# Nanobody design against an Enterococcus PRD domain-containing protein

The target was a PRD domain-containing protein from Enterococcus, possibly a single domain of it: MHLTLMMTKIIQDVIGIIESELAITFKKDSFNYSRFITHLRHLIQRQVRDQQIFSDNSELYSTVRLQYPKVAACVDKIDAYFEKEYHWKYSDEEKLYLIMHINRVCAEN

The starting nanobody, numbered sequentially along its chain: QVQLQESGGGLVQAGGSLRLSCAASGSISDADSITWYRQAPGKQREWVATMFSNGLIFYASSVEGRFTLSRDNAKNTVYLQMNSLKPEDTAVYYCNLVLPGGGYWGQGTQVTVSS

Here is the predicted structure of the unmutated complex.
């Protein structure tokens, strides 16, 4: 399977989850959306290459989840999608960055 | 590809101050996160402070109110101002930079706080 075809499907599915869970519509021709897609591509590529970022940041992760509970719940659904469809399990560090990337793109729209 | 060099460590008496620097060989303006960790001998690495790309800064409860994380994008340098130092702050301090392409670590700088 070509990574490019798999990447396109994954990105479409993840964007759909975010728009549904957060009740938003991305402006897909915007710079902010393009930057978010770049971050999402890197997150997926690190999983494909078995190069996930790991750190013991349990205190930070807990704090961020309490501060952004709706986005954290959205990221949990994205993680469940990855597990169901690809048998991927993302680290808390990678989920932390995804929470922060989603927060940034939503705040800038 | 990006190299990080920590400096500013040393020996200091309790109650003293130090400023750690982390110089990057490339731009830090697009960093997803900038983090300081520390590790004392025989202990697990401990998170100290993180700055995210949206400007939010978080501190570990053990250092909040005493440590201040900042950066100078023009110099590609990150700072950790450490005040009211305690012997428990004795550790090797590591800078971690997460860019879109991956994470990078420095080699660490020793901080020793004597009583």
């Amino acid at each position: 399977m070509h990574l490019t075809l798999m990447m396109t499907k994954i990105i479409q599915d993840v964007i759909g989850i975010i728009e549904s869970e957060l009740a938003i519509t991305f402006k897909k021709d915007s710079f902010n959306y393009s930057r978010f897609i770049t971050h999402l591509r890197h997150l997926i590529q690190r999983q494909v290459r078995d190069q996930q970022i790991f750190s013991d940041n349990s205190e930070l992760y807990s704090t961020v989840r309490l501060q952004y509970p709706k986005v954290a719940a959205c990221v949990d659904k994205i993680d469940a999608y990855f597990e169901k469809e690809y048998h991927w399990k993302y680290s808390d560090e990678e989920k932390l960055y995804l929470i922060m990337h989603i927060n940034r793109v939503c705040a800038e729209n | 590809q990006v190299q990080l060099q920590e400096s500013g460590g040393g020996l200091v008496q309790a109650g003293g101050s130090l400023r750690l620097s982390c110089a990057a060989s490339g731009s830090i303006s697009d960093a997803d996160s900038i983090t300081w960790y520390r590790q004392a001998p025989g202990k697990q690495r401990e998170w100290v402070a993180t700055m995210f790309s949206n400007g939010l800064i978080f501190y570990a409860s053990s250092v909040e109110g005493r440590f201040t994380l900042s950066r100078d994008n023009a110099k590609n340098t990150v700072y950790l101002q450490m005040n009211s130092l305690k012997p428990e702050d004795t550790a090797v301090y590591y800078c971690n930079l997460v860019l879109p392409g991956g994470g990078y670590w420095g080699q660490g700088t020793q901080v020793t706080v004597s009583s």

All structures here were predicted, and every binding outcome was computed from their interfaces rather than measured.

## CDR3 and the CDR2 face

The first round, G101N, left predicted affinity essentially unchanged. The glycine in CDR3 had no stable contact, and asparagine only grazed target H42, apparently too little to matter. The starting design remained the incumbent.

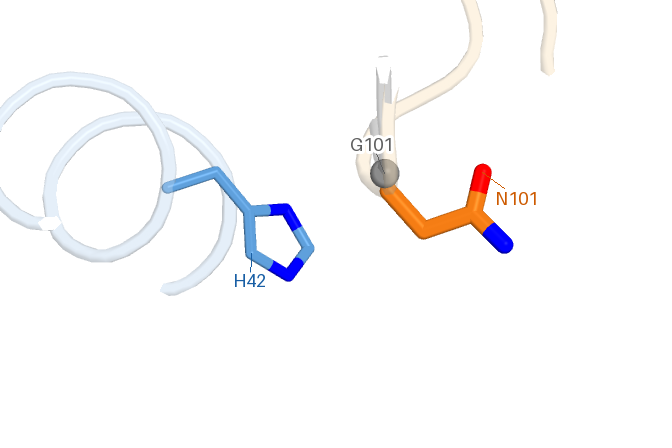
G101N beside target H42, with the old side chain in gray, the new one in orange and target residues in blue. These views use one predicted model apiece and draw its polar contacts as dashes; the text goes by what most predictions agree on, which may be fewer bonds.

F58M, in CDR2, was expected to reduce affinity. Methionine lay against the same target residues as phenylalanine, L60, T63 and V64, but binder F52 lost its contact with target Y97. A flat, rigid ring probably fitted this largely nonpolar patch better than a flexible chain, and F58 stayed.

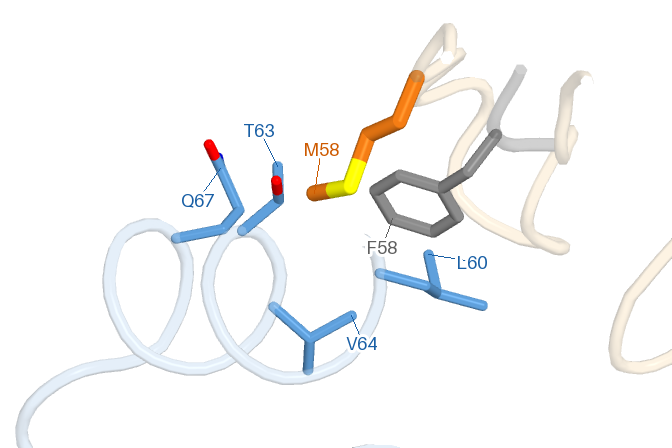
F58M with target L60, T63, V64 and Q67.

L56V/P100I was expected to be a stronger binder and became the incumbent. In CDR3, proline had only brushed target H42 and R46, whereas isoleucine settled against T38 and H39. In CDR2, the shorter valine drew back from target Y68, and framework Y37 lost its hydrogen bond to target S55. The new nonpolar contact was a plausible source of the gain, though this round could not separate the substitutions.

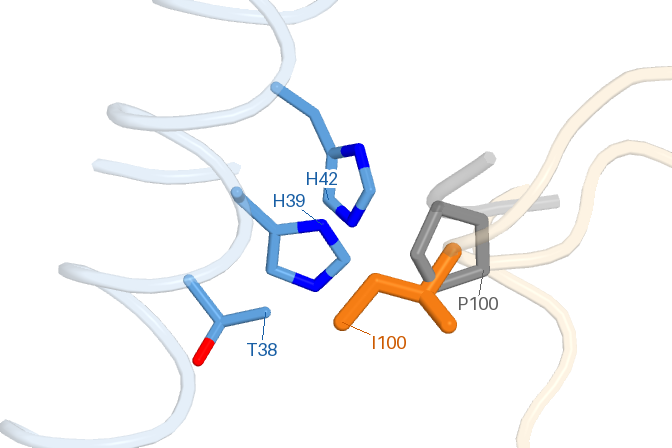
P100I with target T38, H39 and H42.

With T50M, predicted affinity held level. The CDR2 threonine had rested on target L60, while methionine made only glancing contact with N57, L60 and E93, and the nanobody shifted. Binder D32 gained a salt bridge to target R46 and a hydrogen bond to H101. In the framework, W47 took over hydrogen bonding to target N57 from Y37 but left target E59. These exchanges seemed to cancel, and T50 was retained.

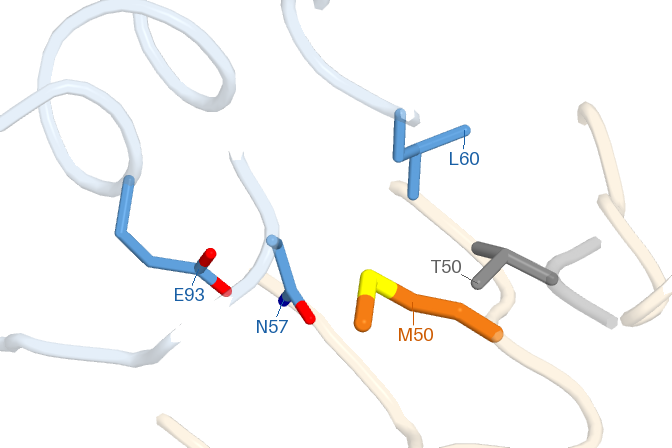
T50M with target N57, L60 and E93.

## Around target Y97 and M100

S33T, in CDR1, was expected to hurt. Serine had hydrogen-bonded to target Y97, but threonine held no lasting contact, and binder I100 came away from target T38 and H39. The extra methyl group may have crowded this spot and disturbed the neighboring CDR3. The substitution was dropped.

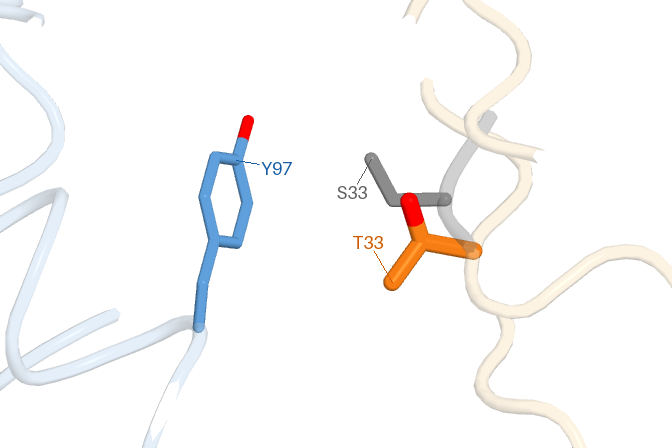
S33T beside target Y97.

Predicted affinity decreased with F52I. The CDR2 phenylalanine had lain against target L60 and M100; isoleucine kept M100 but traded L60 for Y68. Binder S53 lost its hydrogen bond to target R104 and binder V98 left target Y97, while binder I100 moved from target H39 to R35. A new backbone hydrogen bond from binder D30 to target R104 did not compensate. A branched chain seemed a poor replacement for the broad ring, so F52 remained.

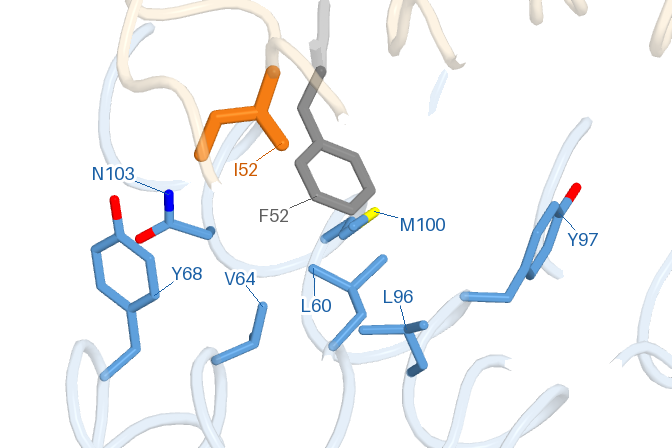
F52I among target L60, V64, Y68, L96, Y97 and M100.

V98R, in CDR3, was expected to enhance affinity and gave the next incumbent. Valine had simply leaned on target Y97. Arginine preserved that contact and added salt bridges to target E93 and E94, as suits a side chain with a greasy stem and a positive tip. Those bridges presumably outweighed the repulsion from nearby target R46. Binder D32 also switched its hydrogen bond from target H39 to H101, and binder I100 picked up target R35.

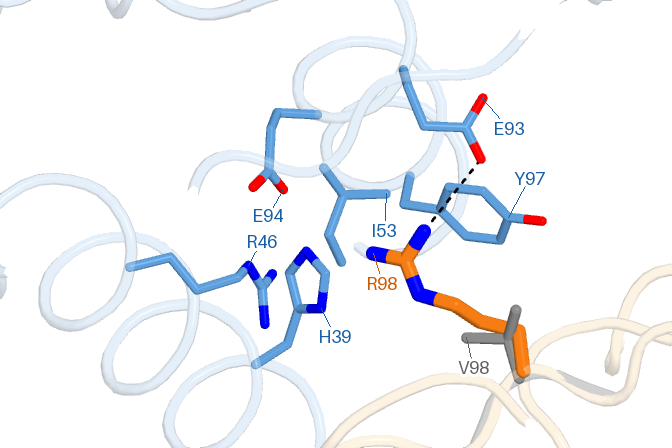
V98R with target R46, E93, E94 and Y97.

G103S made no appreciable difference to predicted affinity. Neither glycine nor serine at this CDR3 position engaged the target consistently, and the incumbent stood.

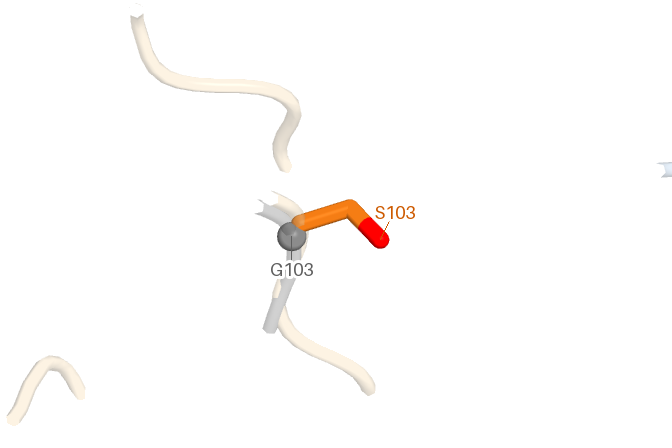
G103S, with no target residue near enough to be drawn.

## CDR1 and the CDR2 turn

D32A was expected to be a much weaker binder. In the incumbent, this CDR1 aspartate formed a salt bridge with target R35, hydrogen-bonded to H101 and nestled against Y97 and H101. Alanine hardly reached the two rings and could make neither polar interaction. Binder I100 also lost target R35, and a new contact between binder F52 and target L96 was little compensation. D32 was kept.

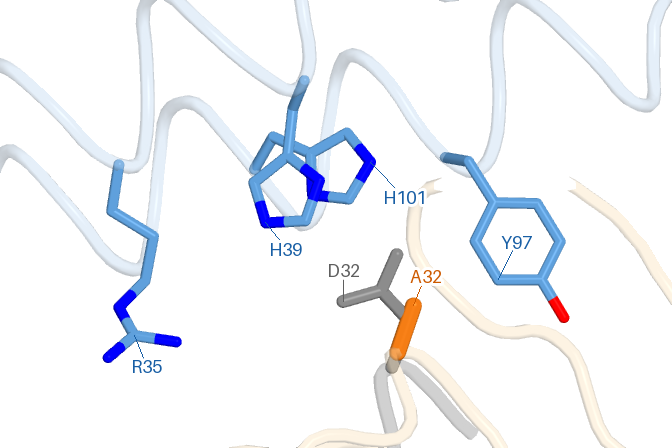
D32A with target R35, H39, Y97 and H101.

D32H brought a steep decrease in predicted affinity and was also set aside. Histidine lay against target H39 and H101, and binder F52 again gained target L96, but the salt bridge and hydrogen bond were gone. Filling the space was apparently not enough, which pointed to the carboxylate as the important feature.

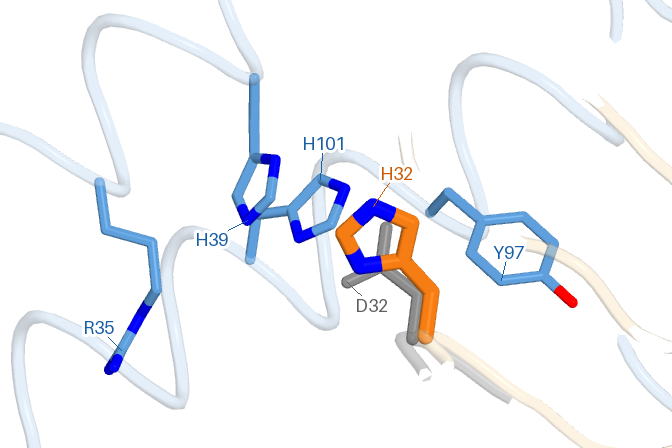
D32H with target R35, H39, Y97 and H101.

N54W/V56T, both in CDR2, was expected neither to help nor to hurt. Asparagine had skimmed target Y68, M100 and N103, whereas tryptophan lay against M100 and R104; threonine, like valine, scarcely met Y68. Framework R45 gained a salt bridge to target D56, and binder I100 reached target H42. However, binder F52 lost target L60 and V64, and binder D32 no longer pressed against target H101. Gains at the edge seemed to be paid for at the center, and neither substitution was adopted.

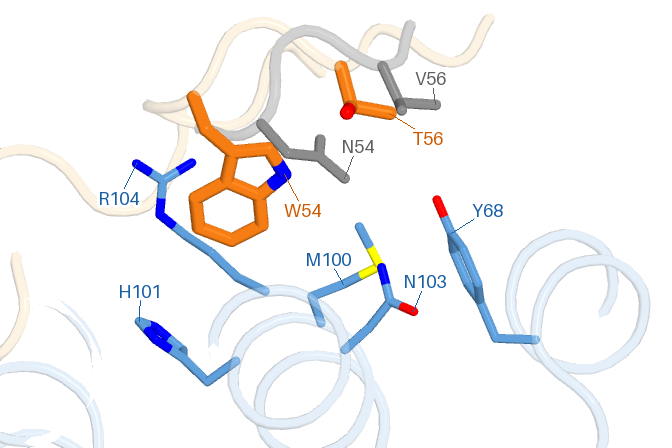
N54W/V56T with target Y68, M100, N103 and R104.

D32T/V56N was expected to reduce affinity sharply, so the incumbent was retained. Threonine still touched target H101 but lacked the aspartate's salt bridge and hydrogen bond, and binder I100 lost target R35. Asparagine at 56 turned valine's faint contact with target Y68 into a hydrogen bond. Its own effect was not isolated, but the single substitutions at 32 made loss of the aspartate the likelier cause.

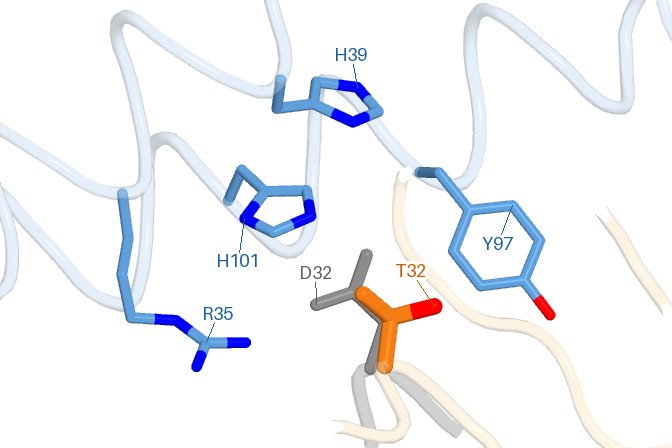
D32T with target R35, H39, Y97 and H101.

Predicted affinity stayed about the same with D30E, in CDR1. The backbone hydrogen bond to target R35 persisted, and the longer glutamate added a salt bridge to target R104. A flexible ion pair may gain little over being solvated, although the contacts alone did not explain the lack of benefit. D30 stayed.

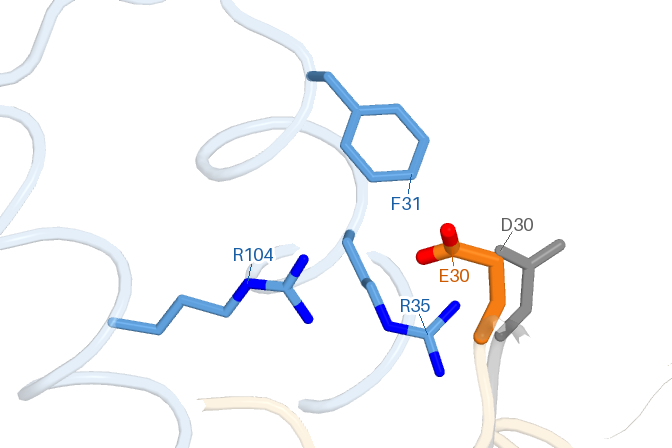
D30E with target F31, R35 and R104.

S33G increased predicted affinity and was carried forward. Serine's hydrogen bond and close contact with target Y97 gave way to the lightest touch, yet binder F52 gained target L96 and binder Y37 closed in on target S55. Since glycine and threonine both lacked the hydrogen bond but had opposite outcomes, size looked more important here. Removing the side chain may have let the surrounding residues seat better.

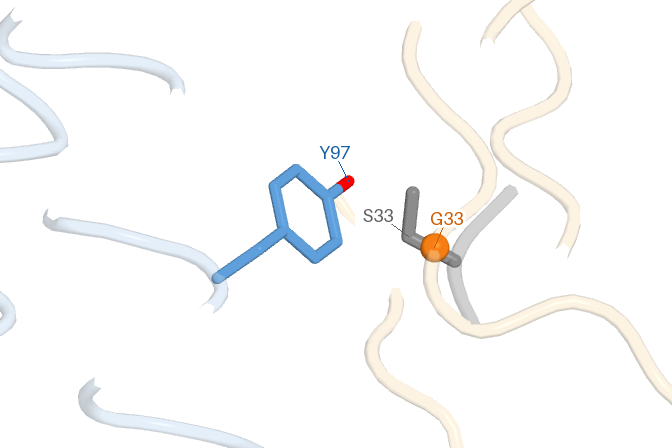
S33G beside target Y97.

## The rim and center of the nonpolar contacts

V56L, which restored the original leucine, was expected to leave affinity much as it was. Valine had just grazed target Y68; leucine grazed Q67 as well, while binder F58 lost its contact with that glutamine. V56 was kept. Although the background had since changed, this indifference suggested that P100I had supplied the gain in L56V/P100I.

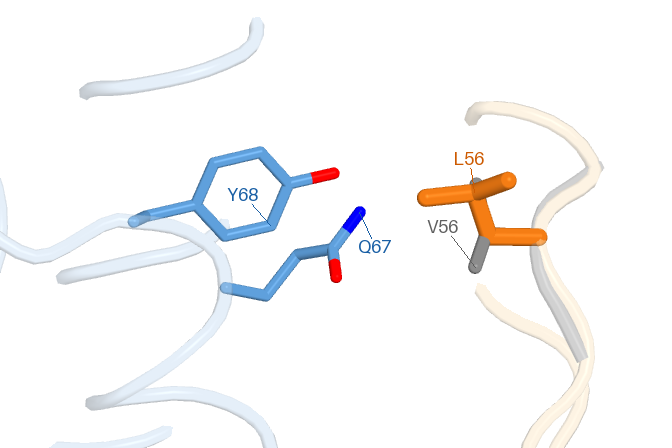
V56L with target Q67 and Y68.

I100E was expected to be a weaker binder. Isoleucine had spanned target R35, T38 and H39, but glutamate kept only T38 and formed no salt bridge despite the basic residues nearby. Binder Y37 gained contact with target N57, to no net benefit. This patch appeared to favor nonpolar bulk over charge, and I100 remained.

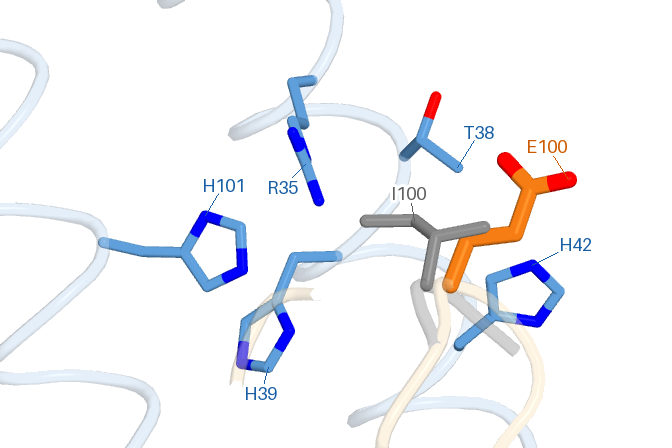
I100E with target R35, T38, H39 and H42.

F52L was expected to hurt, and the incumbent kept its phenylalanine. The ring had reached target L60, V64, L96, Y97 and M100, of which leucine held only Y97 and M100. The hydrogen bonds from binder D32 to target H101 and from binder S53 to target R104 disappeared, and binder F58 lost target V64. As with isoleucine, hydrophobicity alone seemed insufficient without the ring's breadth.

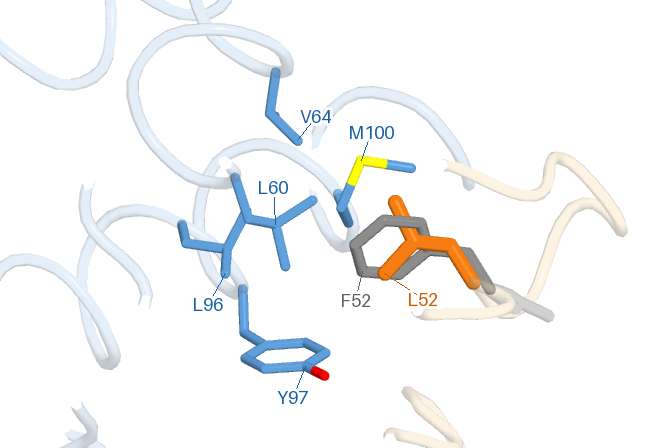
F52L among target L60, V64, L96, Y97 and M100.

## The interface as a whole

The best design combined S33G/L56V/V98R/P100I. It was expected to be a much stronger binder than the starting nanobody, and its interface was predicted with confidence.

Its sequence: QVQLQESGGGLVQAGGSLRLSCAASGSISDADGITWYRQAPGKQREWVATMFSNGVIFYASSVEGRFTLSRDNAKNTVYLQMNSLKPEDTAVYYCNLRLIGGGYWGQGTQVTVSS

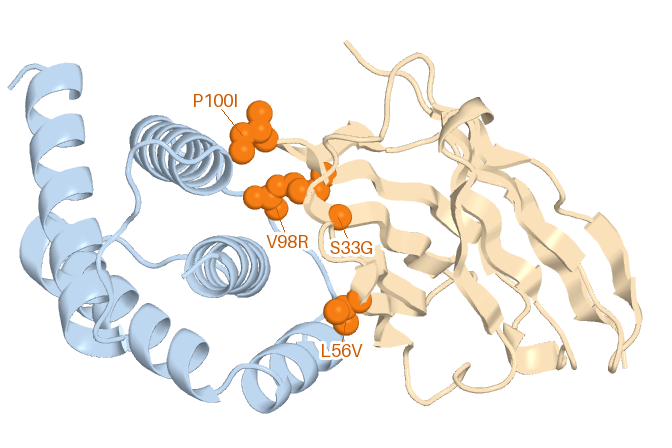
The final complex, with the target in pale blue, the binder in pale orange and side chains that differ from the start as orange spheres.

The predictions favored aromatic rings on the target's nonpolar helical face: binder F52 across L60, V64, L96, Y97 and M100, and binder F58 over L60, T63, V64 and Q67. Beside these, they favored a carboxylate at binder 32 for target R35 and H101, and a long positive side chain at binder 98 for target E93 and E94. Binder 100 did best as a branched hydrophobe against target R35, T38 and H39, and binder 33 as glycine next to target Y97. Framework Y37, W47 and S61 covered the target's S55 to L60 stretch, though they were never varied.

The change most clearly to avoid was replacing binder D32, followed by aliphatic substitutes for either phenylalanine, threonine at 33 and glutamate at 100. The substitutions tried at binder 30, 50, 101 and 103, and those at 54 and 56 that left the rest of the sequence intact, showed no clear benefit of their own, so an added contact did not by itself raise predicted affinity.